# Fitting a minibinder to a Triparma dioxygenase

The surface this binder covers runs from an exposed strand, past a short helix, to the face of a sheet lined with hydrophobic side chains. It belongs to an Fe2OG dioxygenase domain-containing protein from Triparma.

Target sequence: MSRSGTTSYPERRLTGWVTFDSKDVPWKYGNRASNLPCQSPGPSMIRLRSHVESALKVPKGYYDCALVNHYNTLESGMKWHSDPDQLCNSDPTGAPAIFEDDTAVLSLGLPGVFRIRRKDKVGEAVKVTVMEGDVFRMVGRCQDTHEHCVEGRGGRGSVVFKRTRR

Starting binder, 68 residues: MVRIVYDDDPNRYKIILDEDEEDEEKRAQVEFVKLDVTIEEFLEEYVKILGEDDSSRKLLRILAALAQ

A model of the two together, with the target as the first chain:
């Protein structure tokens, strides 16, 4: 079994974790919380959240956490995965999920290619090029029934907005 | 079956991935919107968030990657 494509490569992707309103909520990879500290947002992050929330017509403060990624090489990217191991489904060991399925991803810098397909691989993948300023938002059972990837050539970043479960 | 849905905002559309699901909250879909934002408007904070542990070295690496 190869290592999961959801694992970041140490020198190919940089990450930072931001929580709004002083929330003490860890970023979680699969069944493990990361060691990323909870950073507070500054003015530009607050503005970005507001623009995304307004464009998606969700209430102010709807997304209360954000993962910031930078993909610095041509080999950088996210392999095919779904987020249920980390975000959406209960942990198979019984631990409750921390985050809602609803996830909005803002693309920054050079273009990337977002693909999403059924986990059973029936049918073709949906393929969308995401340019700087583009946002894609996965809702409903996307993480249960589908897997996705984002490929790029480096020189790009993303801000992944998350919402904690109430 | 995949269906593309547009609304009255030309910068917004969605792709319905599971048309058979009648419960709107469960229906798998992806929404797309286009914002007029750039990395430059966020750059100082972006570098700070990503460079928490070794900011000088990480900053140089980020800036070099963005310049390609």
């Amino acid at each position: 079994m190869s290592r999961s494509g959801t694992t970041s490569y140490p020198e190919r992707r940089l990450t930072g974790w931001v929580t709004f309103d002083s929330k003490d909520v860890p970023w979680k990879y699969g069944n493990r919380a990361s060691n990323l500290p909870c950073q507070s947002p500054g003015p530009s992050m607050i503005r970005l959240r507001s623009h995304v929330e307004s464009a998606l017509k969700v209430p102010k403060g709807y997304y209360d956490c954000a993962l910031v990624n930078h993909y610095n090489t041509l080999e950088s990217g996210m392999k095919w995965h779904s987020d249920p191991d980390q975000l959406c489904n209960s942990d198979p060991t019984g631990a409750p999920a921390i985050f809602e399925d609803d996830t909005a991803v803002l693309s920054l810098g050079l273009p990337g290619v977002f693909r999403i397909r059924r986990k059973d691989k029936v049918g073709e993948a949906v393929k969308v090029t995401v340019m700087e300023g583009d946002v894609f938002r996965m809702v409903g059972r996307c993480q249960d029934t589908h897997e996705h990837c984002v490929e790029g050539r480096g020189g790009r970043g993303s801000v992944v907005f998350k919402r904690t479960r109430r | 079956m995949v269906r593309i849905v547009y609304d009255d905002d030309p910068n917004r559309y969605k792709i319905i991935l599971d048309e058979d699901e009648e419960d709107e909250e469960k229906r798998a879909q992806v929404e797309f919107v286009k914002l007029d934002v750039t990395i430059e408007e966020f750059l100082e904070e972006y570098v700070k968030i990503l460079g928490e542990d070794d900011s000088s070295r990480k900053l140089l690496r980020i800036l070099a990657a963005l310049a390609q």

The binder's third strand pairs with the target's strand around Val135 to Val139, while its first helix lies near the target's Ser44, Leu48 and Val68. All structures and binding outcomes here are computational estimates, and none has been measured. Each variant is built on and compared with the parent, the best design so far. Edited residues are always the binder's.

## 1. Positions 30 and 46

With tyrosine in place of Val30 and serine in place of Tyr46, the variant is expected to be a weaker binder. Tyr30 trades the target's Phe114 for neighbours including Phe136 and Met138. Ser46 still hydrogen-bonds to the target's His70 but cannot reach Val68 or Gly157. Either change in packing could be responsible.

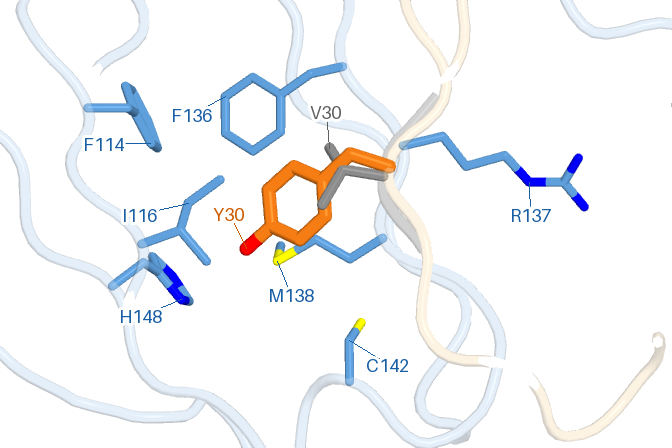
Tyrosine in place of Val30 near the target's Phe114, Phe136 and Met138, with the old side chain gray, the new one orange and target residues blue. The close-ups each come from a single predicted structure, whose polar contacts are dashed; the text goes by what most predictions agree on, which may be fewer bonds.

## 2. Positions 28 and 45

Tyrosine in place of Ala28 and glutamine in place of Glu45 give what is expected to be a much weaker binder. Tyr28 loses alanine's contact with the target's Cys142, and nearby Lys26 loses its backbone bond to the target's Arg141. Glu45 accepts hydrogen bonds at the start of a target helix, where exposed backbone NH groups suit a negative charge. Neutral glutamine keeps the bond to the target's Gly42 but drops those to Ser44 and Met45.

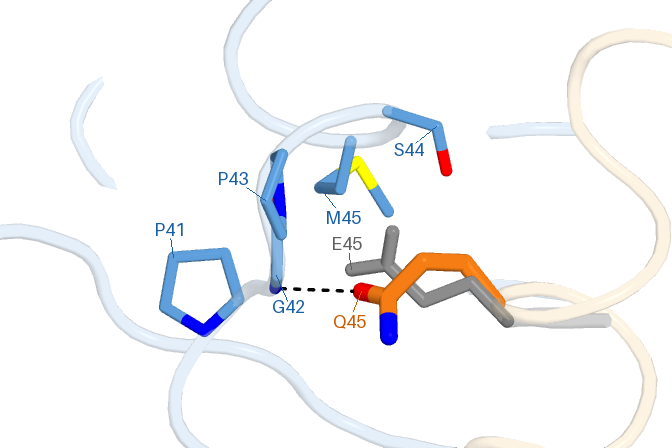
Glutamine in place of Glu45, beside the target's Gly42, Ser44 and Met45.

## 3. Positions 29 and 34

Leucine in place of Gln29 and glutamate in place of Lys34 leave predicted binding about the same. Leu29 preserves the backbone bond and packing with the target's Val139. At position 34, a salt bridge to the target's Asp134 becomes a meeting of like charges, suggesting that this bridge matters little.

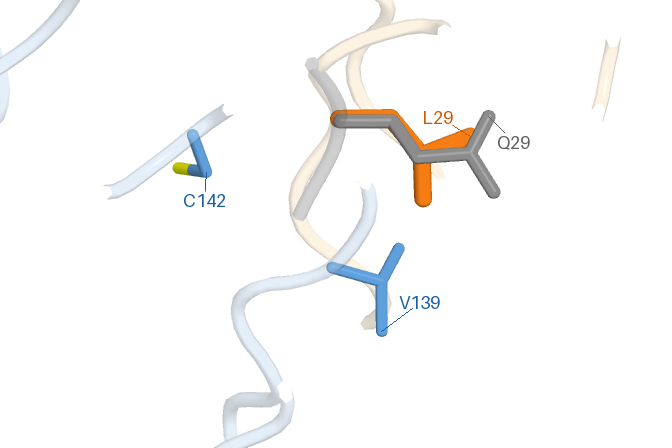
Leucine in place of Gln29, with the target's Val139 and Cys142.

## 4. Positions 17, 42 and 49

This variant has alanine in place of Leu17, tyrosine in place of Phe42 and valine in place of Ile49. It is expected to bind far more weakly. Ala17 no longer reaches the target's Ile116, and Tyr42 loses the target's Met45, Leu108 and Val159. Val49 keeps isoleucine's partners, so lost packing at the other positions is a plausible cause.

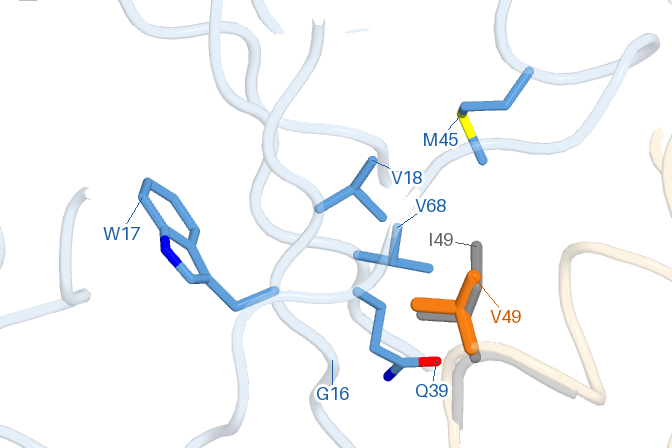
Valine in place of Ile49, near the target's Gly16, Val18 and Val68.

## 5. Positions 45 and 50

A weaker binder is expected from arginine in place of Glu45 and alanine in place of Leu50. Arg45 bonds to the target's Ser44 but gives up the backbone bonds at the helix start, a poor setting for positive charge. Alanine is too short to cover leucine's patch around the target's Leu14, Val68 and His70, and the binder shifts position.

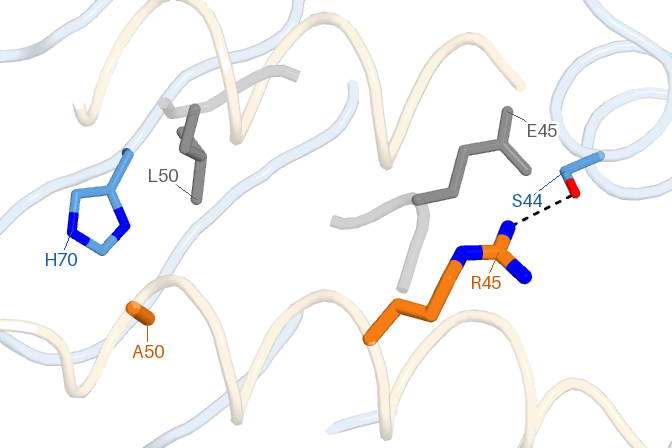
Arginine in place of Glu45 and alanine in place of Leu50, with the target's Ser44 and His70 and the old binder overlaid on the new pose.

## 6. Positions 37 and 66

Isoleucine in place of Val37 and lysine in place of Leu66 make no real difference to expected binding. Ile37 stays against the target's Leu48 and exchanges Leu106 for His51, preserving a hydrophobic contact. Neither side chain at position 66 touches the target consistently.

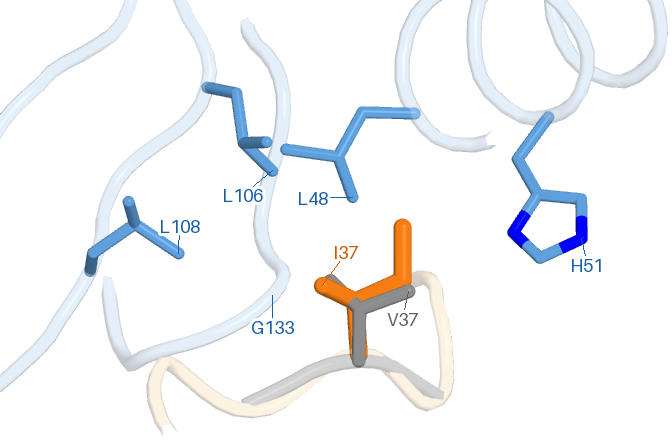
Isoleucine in place of Val37, among the target's Leu48, His51 and Leu106.

## 7. Positions 41, 50 and 52

Here the edits are tryptophan in place of Glu41, serine in place of Leu50 and asparagine in place of Glu52, and the expected result is a weaker binder. Trp41 gains packing on the target's Arg47 and His51, while position 52 remains out of contact. Small, polar Ser50 abandons leucine's patch, echoing variant 5 and hinting that this site needs hydrophobic bulk.

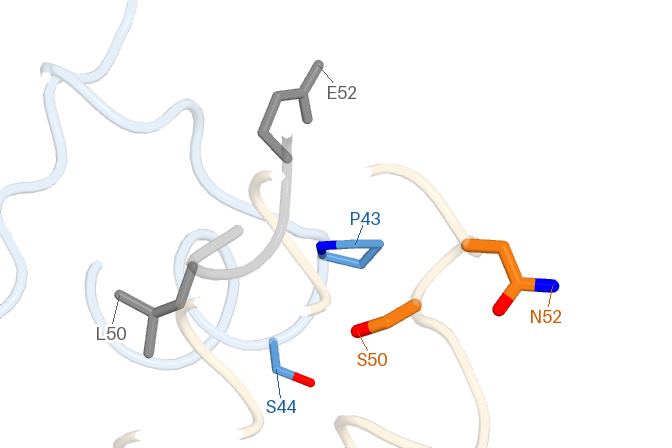
Serine in place of Leu50 and asparagine in place of Glu52, with the target's Pro43 and Ser44 and the old binder overlaid on the new pose.

## 8. Positions 28 and 32

Carrying serine in place of Ala28 and asparagine in place of Phe32, this variant is expected to be a far weaker binder. Phe32 nestles among the target's Phe114, Val128 and Phe136. In a shifted pose, asparagine leaves that cluster to bond with the backbone of the target's Glu132, probably a poor exchange for burying an aromatic ring. Ser28 also loses the target's Cys142.

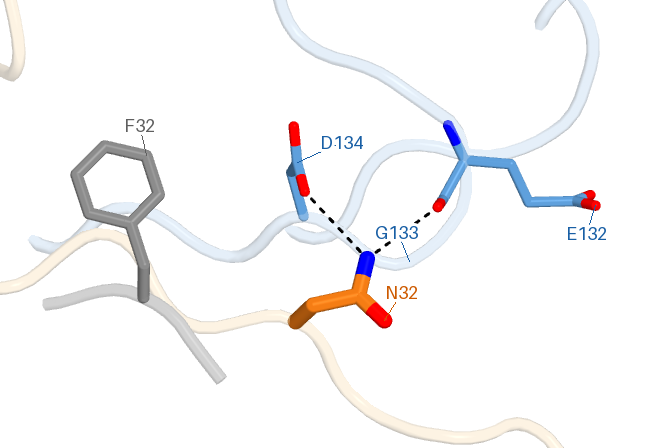
Asparagine in place of Phe32, near the target's Glu132 and Gly133, with the old binder overlaid on the new pose.

## 9. Positions 12, 30 and 38

Tyrosine in place of Arg12, aspartate in place of Val30 and tyrosine in place of Thr38 sharply weaken predicted binding. The binder moves, with Tyr12 going from the target's Lys57 to Thr145, and Tyr38 from the target's Glu132 to Arg47 and His51. Asp30 makes no lasting contact, plausibly because a charge is unwelcome beside the target's Phe114. The binder's Val2 and Leu17 also lose their packing.

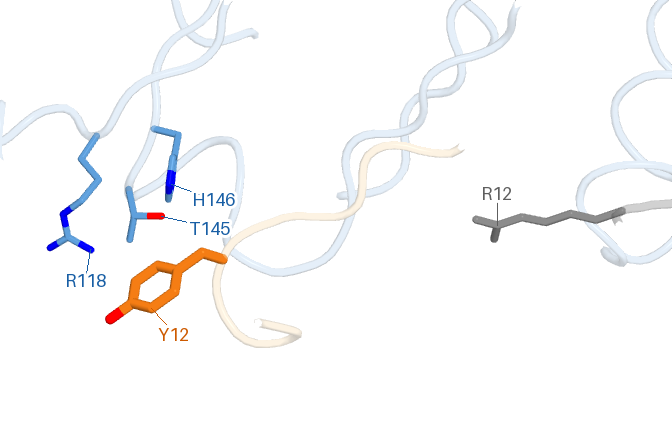
Tyrosine in place of Arg12, near the target's Thr145 and His146, with the old binder overlaid on the new pose.

## 10. Positions 39 and 52

With leucine in place of Ile39 and methionine in place of Glu52, the variant is expected to be a stronger binder. Leu39 retains the packing on the target's Leu108 and the backbone bond to Glu132. Met52 reaches the target's Leu14 and His70, where glutamate had no stable contact, and the binder's Leu63 now meets the target's Leu110. The wider hydrophobic coverage may explain the gain. Both edits carry forward into the new parent.

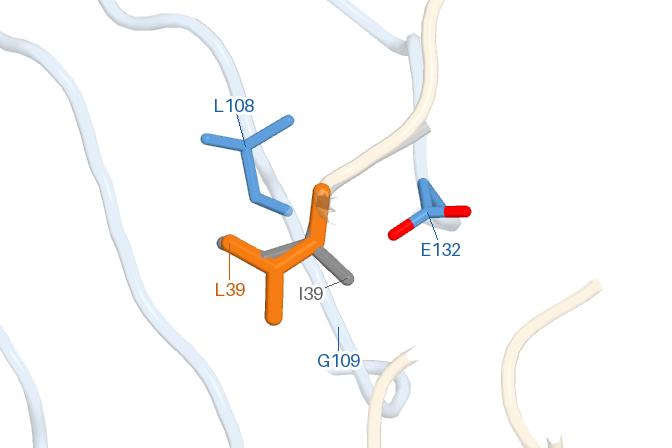
Leucine in place of Ile39, beside the target's Leu108, Gly109 and Glu132.

## 11. Positions 42, 45 and 46

Expected binding holds level with leucine in place of Phe42, aspartate in place of Glu45 and isoleucine in place of Tyr46. Leu42 still touches the target's Ser44, Leu48 and Leu108, and Asp45 keeps a negative charge bonded to the helix start. Ile46 loses the target's His70 but retains Val68, which serine lost in variant 1. Neither aromatic ring appears essential.

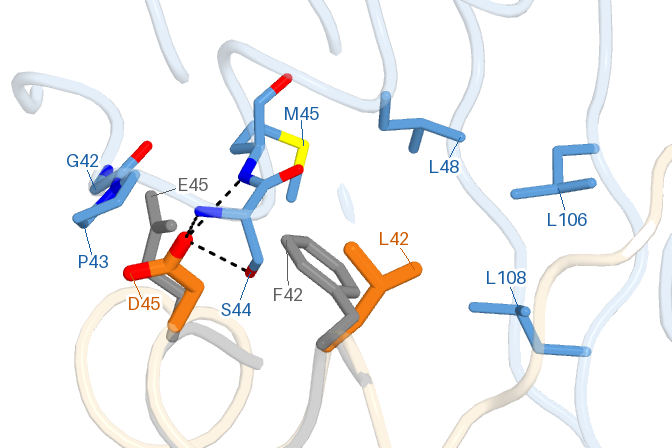
Aspartate in place of Glu45 and leucine in place of Phe42, with the target's Ser44, Met45, Leu48 and Leu108.

## 12. Positions 12, 42 and 48

Lysine in place of Arg12, glutamine in place of Phe42 and arginine in place of Lys48 are expected to make a stronger binder. Lys12 bonds to the backbone of the target's Ala55, though it remains near the like-charged Lys57. Gln42 gives up some hydrophobic packing but hydrogen-bonds to the target's Ser44. Arg48 bonds to the backbone of the target's Ser40, where lysine only grazed Gln39. Any of these new bonds may help, and this variant becomes the parent.

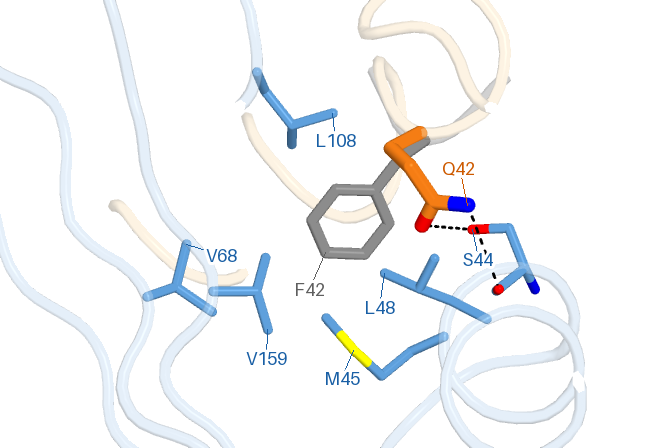
Glutamine in place of Phe42, near the target's Ser44, Leu48 and Leu108.

## 13. Positions 31 and 41

The variant with leucine in place of Glu31 and methionine in place of Glu41 is expected to bind about as well as the parent. Leu31 loses the salt bridge to the target's Arg137 but keeps the backbone bond and packing. Position 41 only brushes the target's Ser44 either way. As in variant 3, strand pairing seems to matter more than charge.

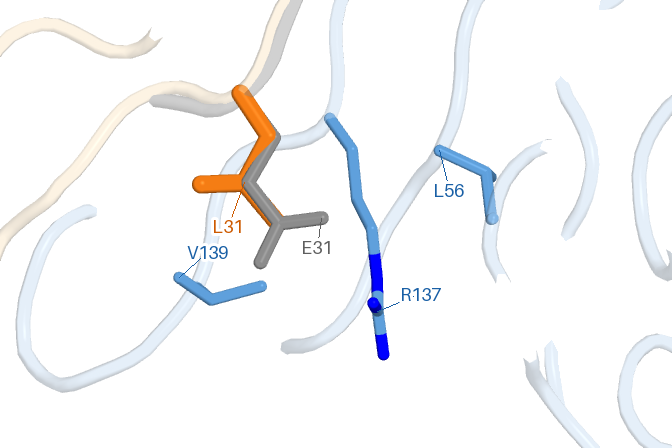
Leucine in place of Glu31, with the target's Leu56, Arg137 and Val139.

## 14. Positions 35, 37 and 67

A much weaker binder is expected with alanine in place of Leu35, glutamate in place of Val37 and valine in place of Ala67. Ala35 loses the target's His51, Val52 and Val135, and charged Glu37 leaves the target's Leu48 and Leu106. Val67 moves from the target's Gly109 to Leu110 and Pro111. Emptying the hydrophobic groove between the target's helix and sheet is the likeliest cost.

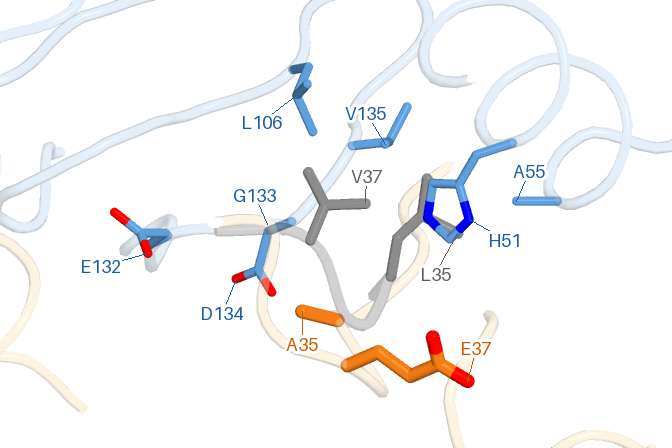
Alanine in place of Leu35 and glutamate in place of Val37, near the target's His51, Leu106 and Val135.

## 15. Positions 12 and 41

Arginine in place of Lys12 and proline in place of Glu41 yield what is expected to be a weaker binder. The restored arginine lies against the target's Lys57 without lysine's bond to Ala55. Pro41 hardly touches the target, but its neighbour Gln42 stops hydrogen-bonding to the target's Ser44, perhaps because proline alters the binder's helix.

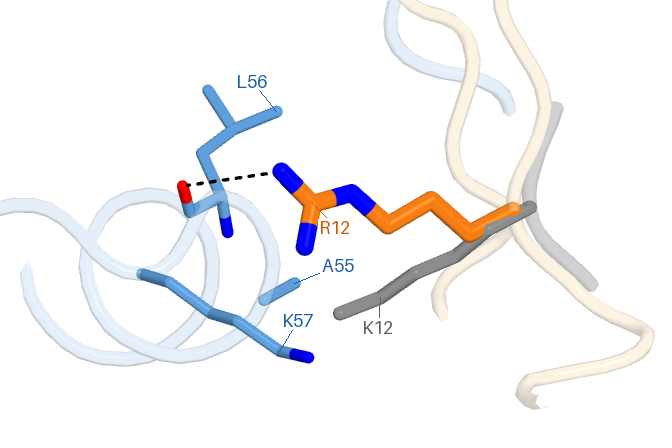
Arginine in place of Lys12, beside the target's Ala55, Leu56 and Lys57.

## 16. Positions 26 and 49

With aspartate in place of Lys26 and glutamine in place of Ile49, a far weaker binder is expected. Asp26 keeps the backbone bond and packing with the target's Arg141. Polar Gln49 loses isoleucine's seat on the target's Gly16, Val18 and Val68, and the binder shifts. That makes position 49 the likelier cause.

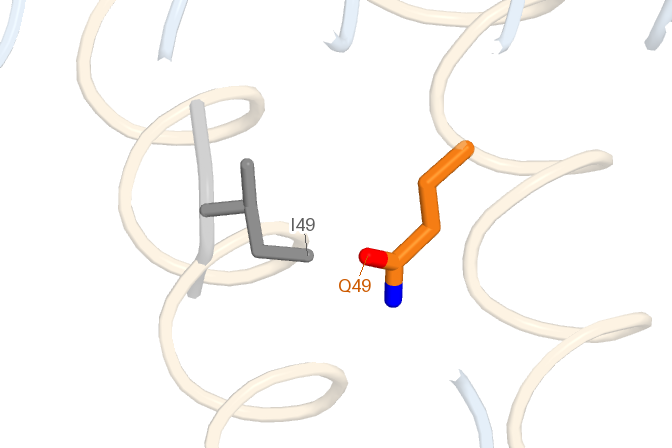
Glutamine in place of Ile49, with the old binder overlaid on the new pose and no target residue close enough to draw.

## What this target wants

The best design is variant 12, which combines Leu39 and Met52 with Lys12, Gln42 and Arg48. It is expected to be a much stronger binder than the starting design, and its interface is predicted with confidence.

Final sequence: MVRIVYDDDPNKYKIILDEDEEDEEKRAQVEFVKLDVTLEEQLEEYVRILGMDDSSRKLLRILAALAQ

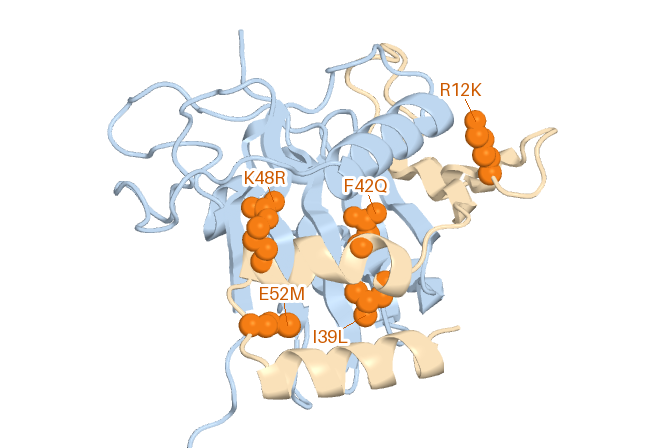
The final complex, with the target pale blue, the binder pale orange and side chains that differ from the start shown as orange spheres.

Because edits always come in groups, the role of each position is an inference. The predictions favor a binder strand that pairs with the target's backbone and carries hydrophobic side chains: Val30 and Phe32 against the target's Phe114, then Leu35 and valine or isoleucine at position 37 in the groove beside the target's helix. The salt bridges from binder positions 31 and 34 look dispensable.

Along the binder's first helix and the following loop, they favor Leu39 on the target's Leu108, and Ile49, Leu50 and Met52 across the target's Val18, Val68, Leu14 and His70. Binder position 46 accepts tyrosine or isoleucine. The preferred polar contacts are an acidic residue at position 45 facing the start of the target's helix, Gln42 bonding to the target's Ser44, and Lys12 and Arg48 reaching the target's backbone.

The predictions argue against polar or charged side chains at binder positions 30, 32, 37 and 49, against shrinking Leu35 or Leu50, and against removing the negative charge at position 45. Both replacements for Ala28, and proline at position 41, also appear only in variants expected to bind more weakly.